Substitutions in a nanobody against a Pseudomonas DUF3509 protein

The surface this nanobody covers lies at the N-terminal end of its target, a DUF3509 domain-containing protein from Pseudomonas: one face of a helix and the edge of the strand that follows. Every structure and binding outcome described here comes from computation, not measurement.

Target: MNTYLAQLAVEVAERYVIQTERHAEGLSISCRDLKGNLVASRILTAKQLRNASLVSLVMADLKSVLLAPQPLPPITPLPESLHPSAS

Starting nanobody: EVQLVESGGGLVQAGDSLRLSCTASGRTFSDYIFAWFRQAPGKEREFVSVIIISSGSTDYADSVRGRFSISADSAKNTVYLQMNSLKPEDTAVYYCAVVRIEVRGGRSSTDNKLHWGQGTQVTVSS

Numbering runs sequentially along each chain, not by an antibody scheme. The nanobody's framework and CDR loops cover the target's helix around A6, Q7 and V10, while CDR3 also pairs backbone to backbone with the target's I18, T20 and R22. Each trial alters the running best, initially the starting design.

1. On the matter of T110->I + N112->I, predicted binding suffers badly. Beforehand, CDR3's T110 touches the target's M1 and A9 and hydrogen-bonds to I18 through both backbone and side chain, while N112 rests against the target's L34. The variant cannot be placed reliably, so its contacts are unknown and neither substitution can be singled out. Both are dropped.

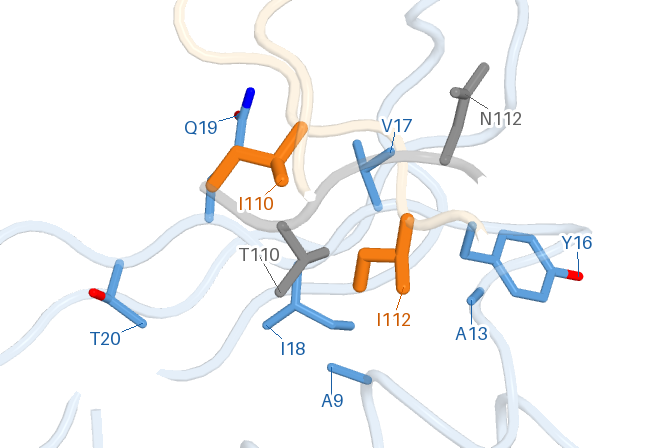
T110->I + N112->I laid onto the earlier pose near the target's A9, V17 and I18, with old side chains gray, new ones orange and target residues blue. Throughout, dashed lines are the polar contacts of just the one model drawn; some don't hold up in repeat predictions, and the text doesn't count them.

2. With I101->L + G106->N in place, predicted binding rises. In CDR3, L101 touches the target's M1 as isoleucine did. N106 keeps glycine's backbone pairing with the target's R22, and its new side chain lies against that residue and hydrogen-bonds to its backbone. This plausibly secures the end of the paired strand, though the substitutions are not tested separately. Both are carried forward.

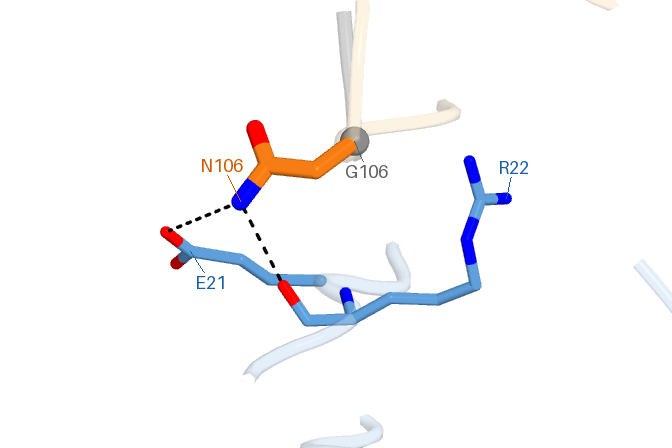
G106->N beside the target's E21 and R22.

3. D59->N vs. the running best: stronger, by prediction. This CDR2 position trades a contact with the target's T3 for a hydrogen bond to its Q7, while several nonpolar contacts shift elsewhere. An amide can donate as well as accept hydrogen bonds, and removing a negative charge may ease burial against the helix. N59 is kept.

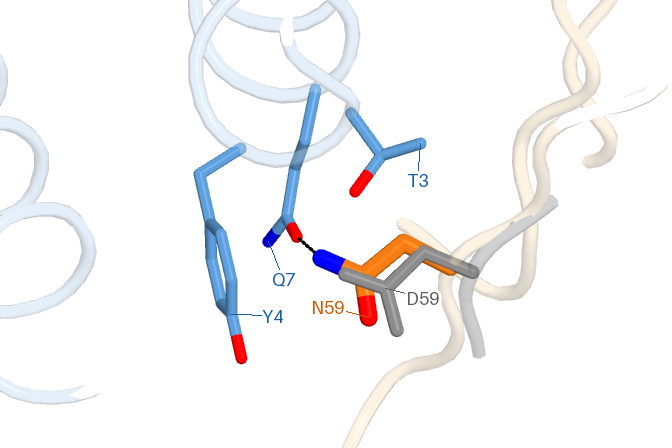
D59->N beside the target's T3, Y4 and Q7.

4. On the matter of I52->L, predicted binding is essentially unaffected. CDR2's isoleucine touches the target's M1, T3 and A6; leucine retains only M1, while the binder's I33 gains contact with the target's V10. The site seems to tolerate either branching pattern. I52 stays.

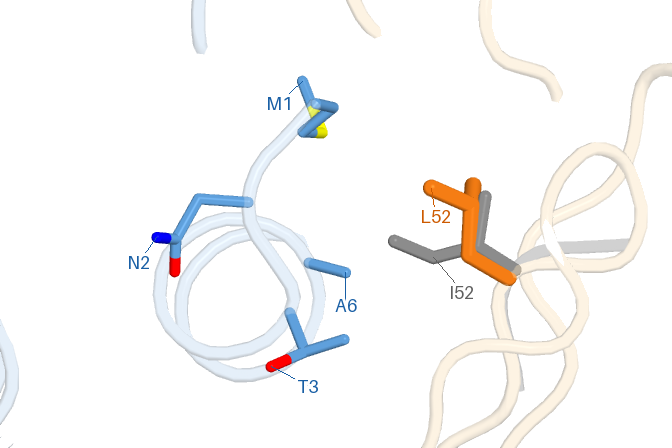
I52->L near the target's M1, T3 and A6.

5. With N59->D + S108->V in place, predicted binding falls. D59 returns to the target's T3 and gives up the Q7 hydrogen bond. In CDR3, V108 preserves backbone pairing with the target's T20 but lacks serine's hydroxyl bond to it. Trial 3 makes the aspartate a likely cause, without clearing the valine. Neither is kept.

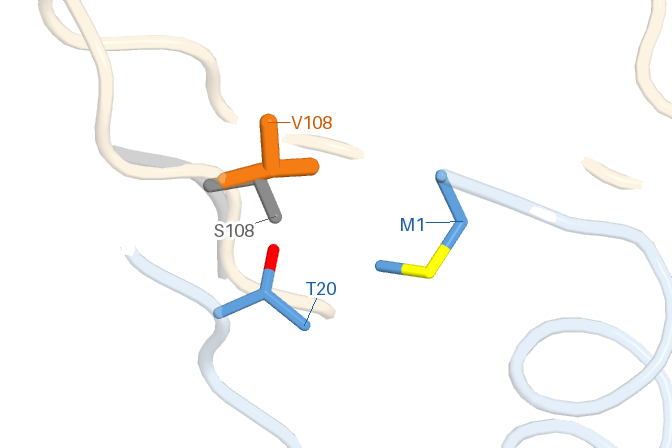
S108->V near the target's M1 and T20.

6. V50->F vs. the running best: computed to be weaker. CDR2's valine sits against the target's A6, Q7 and V10. The ring keeps A6 and Q7 but reaches T3 instead of V10, and the binder's F47 and I52 lose contact with the target's E11 and M1, respectively. Phenylalanine is probably too bulky to let its neighbours settle on the helix. V50 stays.

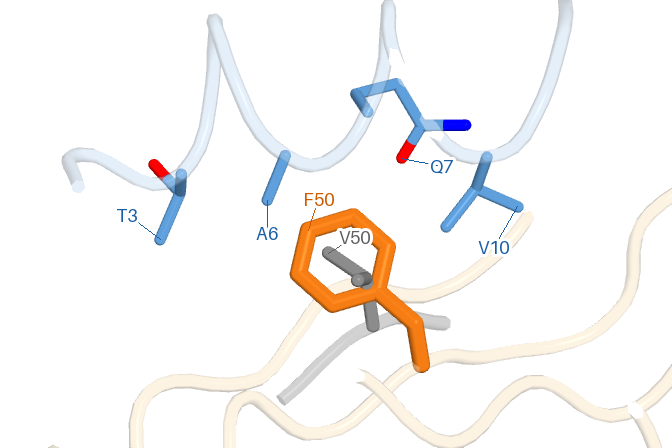
V50->F against the target's T3, A6, Q7 and V10.

7. On the matter of N112->G, predicted binding improves. Both residues merely graze the target's A13, V17 and L34, so local contacts do not explain the gain. Elsewhere, the binder's I33 picks up the target's V10, and N59 picks up T3. Glycine may let CDR3 bend more comfortably. G112 joins the running best.

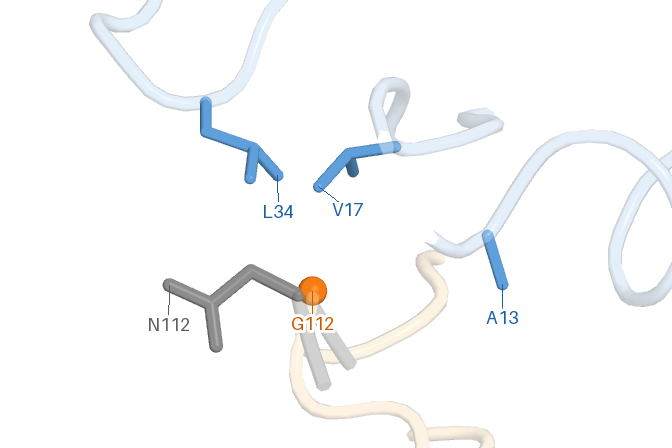
N112->G near the target's A13, V17 and L34.

8. With S109->T in place, predicted binding falls. CDR3's serine only brushes the target's V17, I18 and Q19. Threonine presses more closely on Q19, while the binder's N59 loses the target's T3. The added methyl group may shift the pose unfavorably, though the contacts give no firm reason. S109 stays.

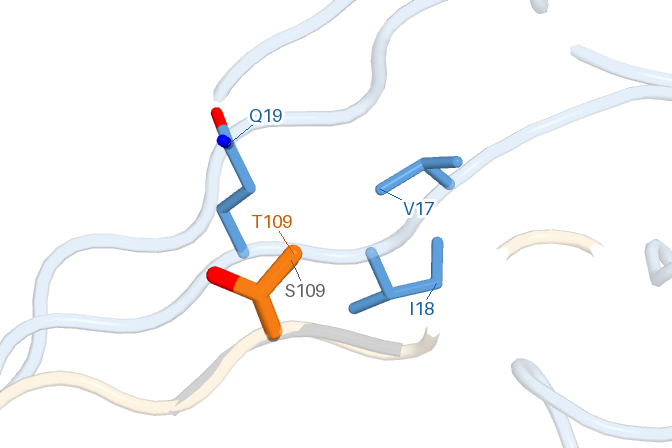
S109->T beside the target's V17, I18 and Q19.

9. V99->L + S108->V vs. the running best: about equivalent in the prediction. CDR3's V99 hardly reaches the target's V10, whereas leucine contacts A9, V10 and A13. V108 keeps backbone pairing with the target's T20, trading the hydroxyl bond for contact with M1. The binder's R107 loses its salt bridge to the target's E21. Gains and losses may cancel, and neither substitution is kept.

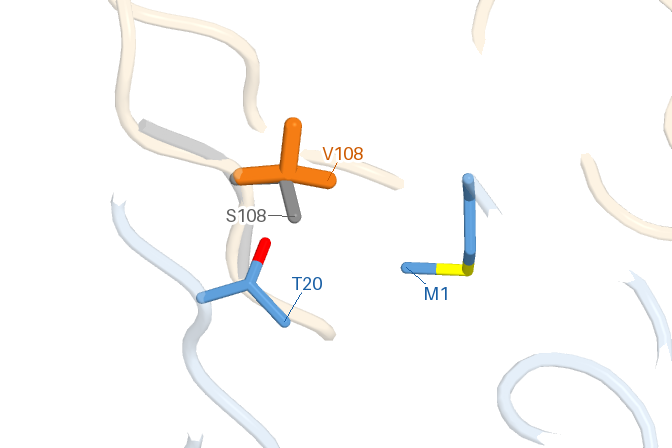
S108->V with the target's M1 and T20.

10. On the matter of T58->Y + S108->I, predicted binding is about unchanged. CDR2 position 58 stays at the fringe of the target's T3 with either side chain. I108 loses serine's hydroxyl bond to the target's T20 but keeps the backbone pairing, which suggests that the hydroxyl is dispensable. The running best stands.

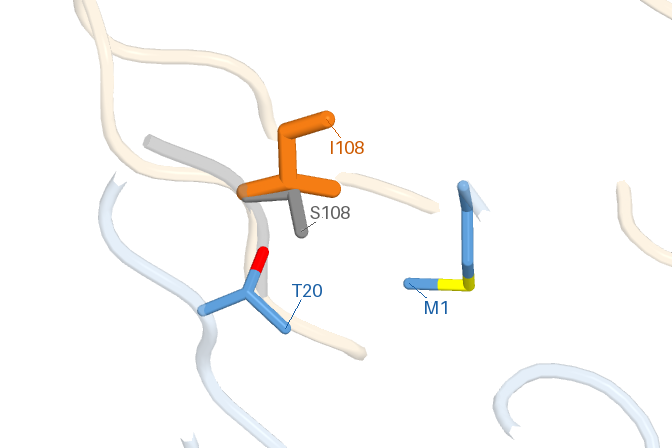
S108->I near the target's M1 and T20.

11. With N59->D + S108->T in place, predicted binding falls. N59 now touches the target's T3 and Y4 and hydrogen-bonds to Q7; aspartate retains only T3. T108 reproduces serine's backbone and side-chain bonds to the target's T20. Together with trials 3 and 5, this points to position 59 as the likelier cause. Both are dropped.

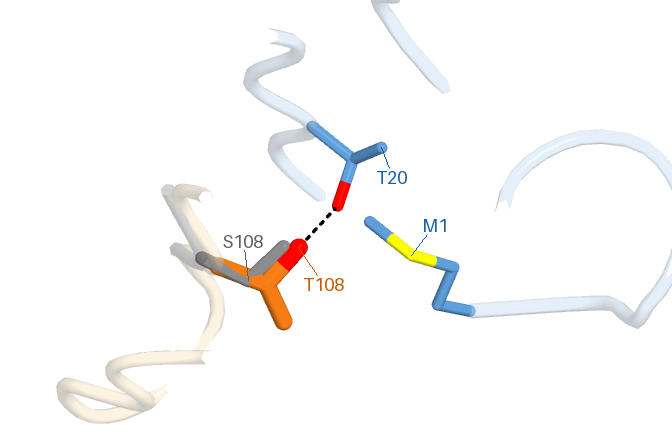
S108->T near the target's M1 and T20.

12. L114->F vs. the running best: predicted to be equivalent. Either CDR3 side chain lies against the target's A13 and E14, at the end of the helix. There appears to be room for a ring here, but it finds no new partner. L114 stays.

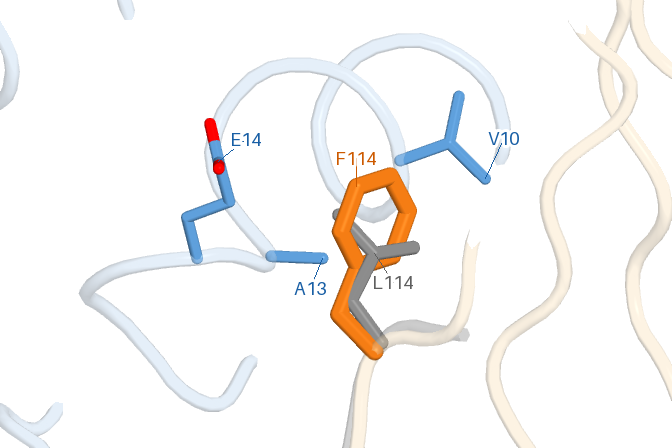
L114->F near the target's V10, A13 and E14.

13. On the matter of N106->D + S109->N, predicted binding suffers. D106 still pairs with and touches the target's R22, but loses the side-chain bond to its backbone, plausibly because a carboxylate cannot donate a hydrogen bond. No salt bridge replaces it. N109 goes beyond serine's light touch to hydrogen-bond with the target's Q19. Either substitution could be responsible, and neither is kept.

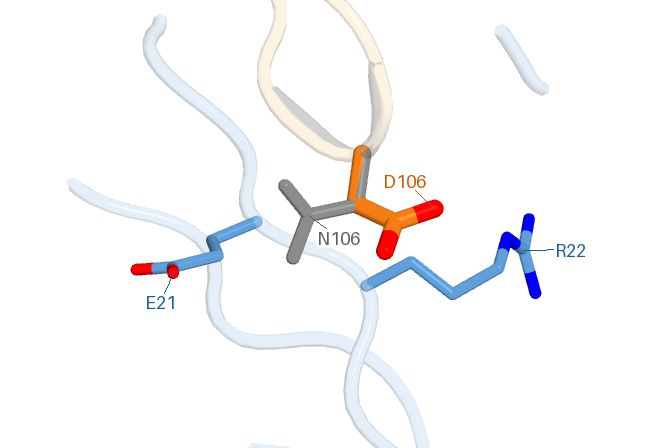
N106->D beside the target's E21 and R22.

14. With S108->E + T110->V in place, predicted binding stays roughly level. Both positions keep their backbone pairing, with the target's T20 and I18 respectively, and lose their hydroxyl bonds. E108 instead touches the target's M1 and hydrogen-bonds to its backbone, while V110 contacts M1 and A9. Valine closely matches threonine's shape, which may explain the tolerance, although E108 could be offsetting a cost. The running best stands.

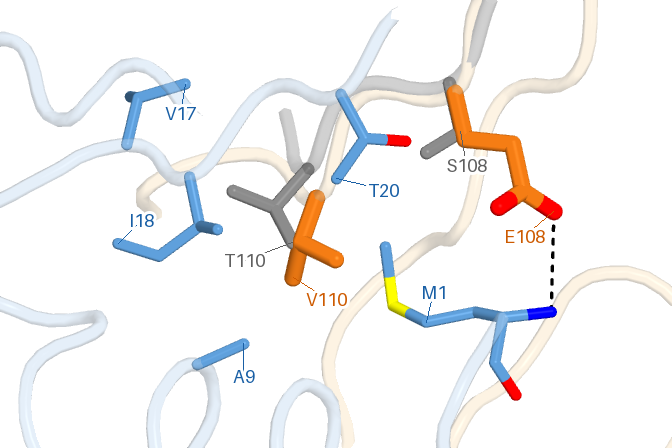
S108->E + T110->V among the target's M1, A9, I18 and T20.

15. N59->F + S109->D vs. the running best: far weaker, by prediction. F59 covers the target's T3, Y4 and Q7 but cannot make asparagine's hydrogen bond. D109 brings a negative charge against the target's Q19. The binder's I33 and V50 lose the target's V10, and the R107 salt bridge to the target's E21 breaks, despite new backbone bonds to its E14. The damage cannot be apportioned, and both are dropped.

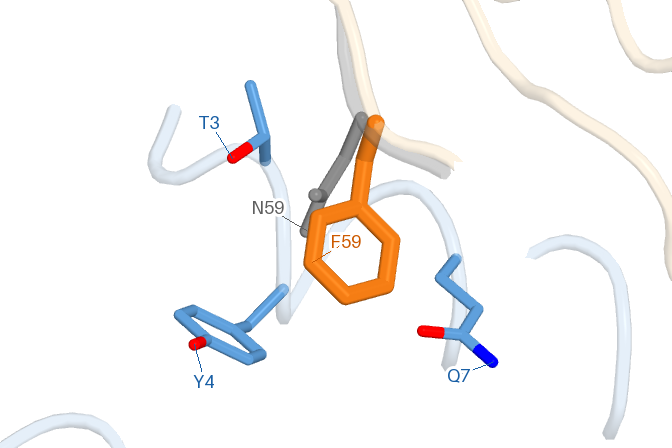
N59->F beside the target's T3, Y4 and Q7.

16. On the matter of S57->Y + T110->I, predicted binding suffers severely. CDR2's Y57 contacts the target's T3, which serine only skims. I110 keeps backbone pairing with the target's I18, loses the hydroxyl bond and touches M1 and A9. Valine makes the same contacts in trial 14, so isoleucine's extra carbon may crowd the site. That fits trial 1, though isoleucine is never tried alone. Neither substitution is kept.

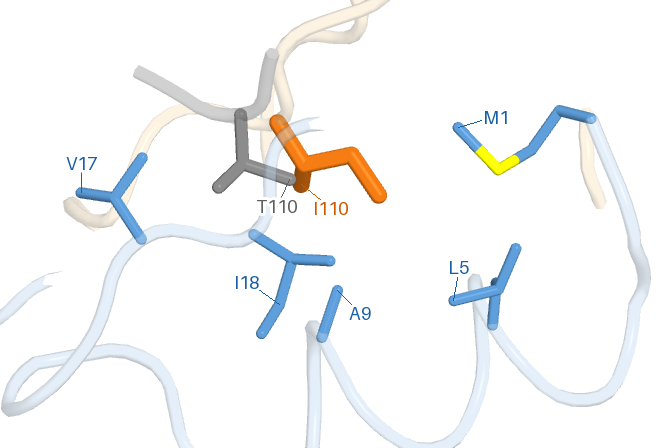
T110->I among the target's M1, A9, V17 and I18.

17. With T110->N in place, predicted binding falls sharply. Asparagine preserves both kinds of hydrogen bond to the target's I18 and adds contact with V17, while the binder's N59 loses the target's T3. These contacts hardly explain so large a drop. Alongside the valine and isoleucine variants, it suggests that compact, beta-branched shape matters more here than hydrogen bonding. T110 stays.

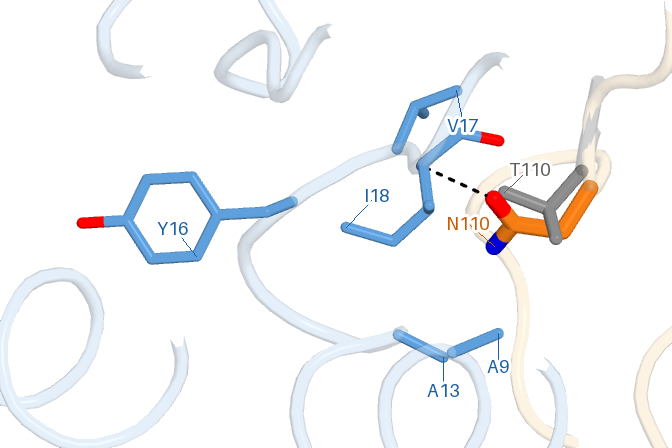
T110->N near the target's A9, V17 and I18.

The best design overall comes from trial 7. It carries I101->L + G106->N + D59->N + N112->G and is predicted to bind far better than the start, with a confidently modelled interface.

Final nanobody: EVQLVESGGGLVQAGDSLRLSCTASGRTFSDYIFAWFRQAPGKEREFVSVIIISSGSTNYADSVRGRFSISADSAKNTVYLQMNSLKPEDTAVYYCAVVRLEVRGNRSSTDGKLHWGQGTQVTVSS

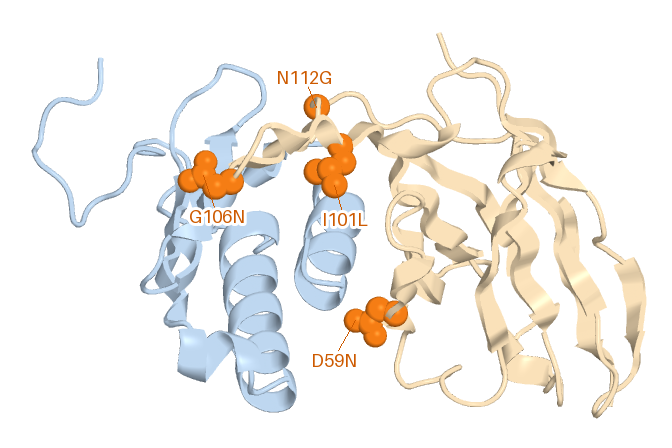
The final complex, with the target pale blue, the binder pale orange and side chains that differ from the start as orange spheres.

The predictions favor a nonpolar surface over the target's helix, supplied by the binder's I33, A35, F37, F47, V50 and I52, with L101 on the target's M1 and L114 on its A13 and E14. Valine is preferred to phenylalanine at binder position 50, whereas 52 accepts leucine and 114 a ring. At 59 they favor a neutral amide that hydrogen-bonds to the target's Q7; every variant with aspartate or phenylalanine there fares worse.

Along the strand, they favor backbone pairing from binder positions 106, 108 and 110 to the target's R22, T20 and I18, with R107 beside the target's E21. Asparagine at 106 belongs to an improving pair, and 108 appears permissive. Position 110 seems to need threonine's size and shape, so asparagine and probably isoleucine are best avoided. Serine is favored at 109, where every variant with a larger residue loses ground, and glycine at 112. Added bulk that merely makes more contacts brings no predicted gain.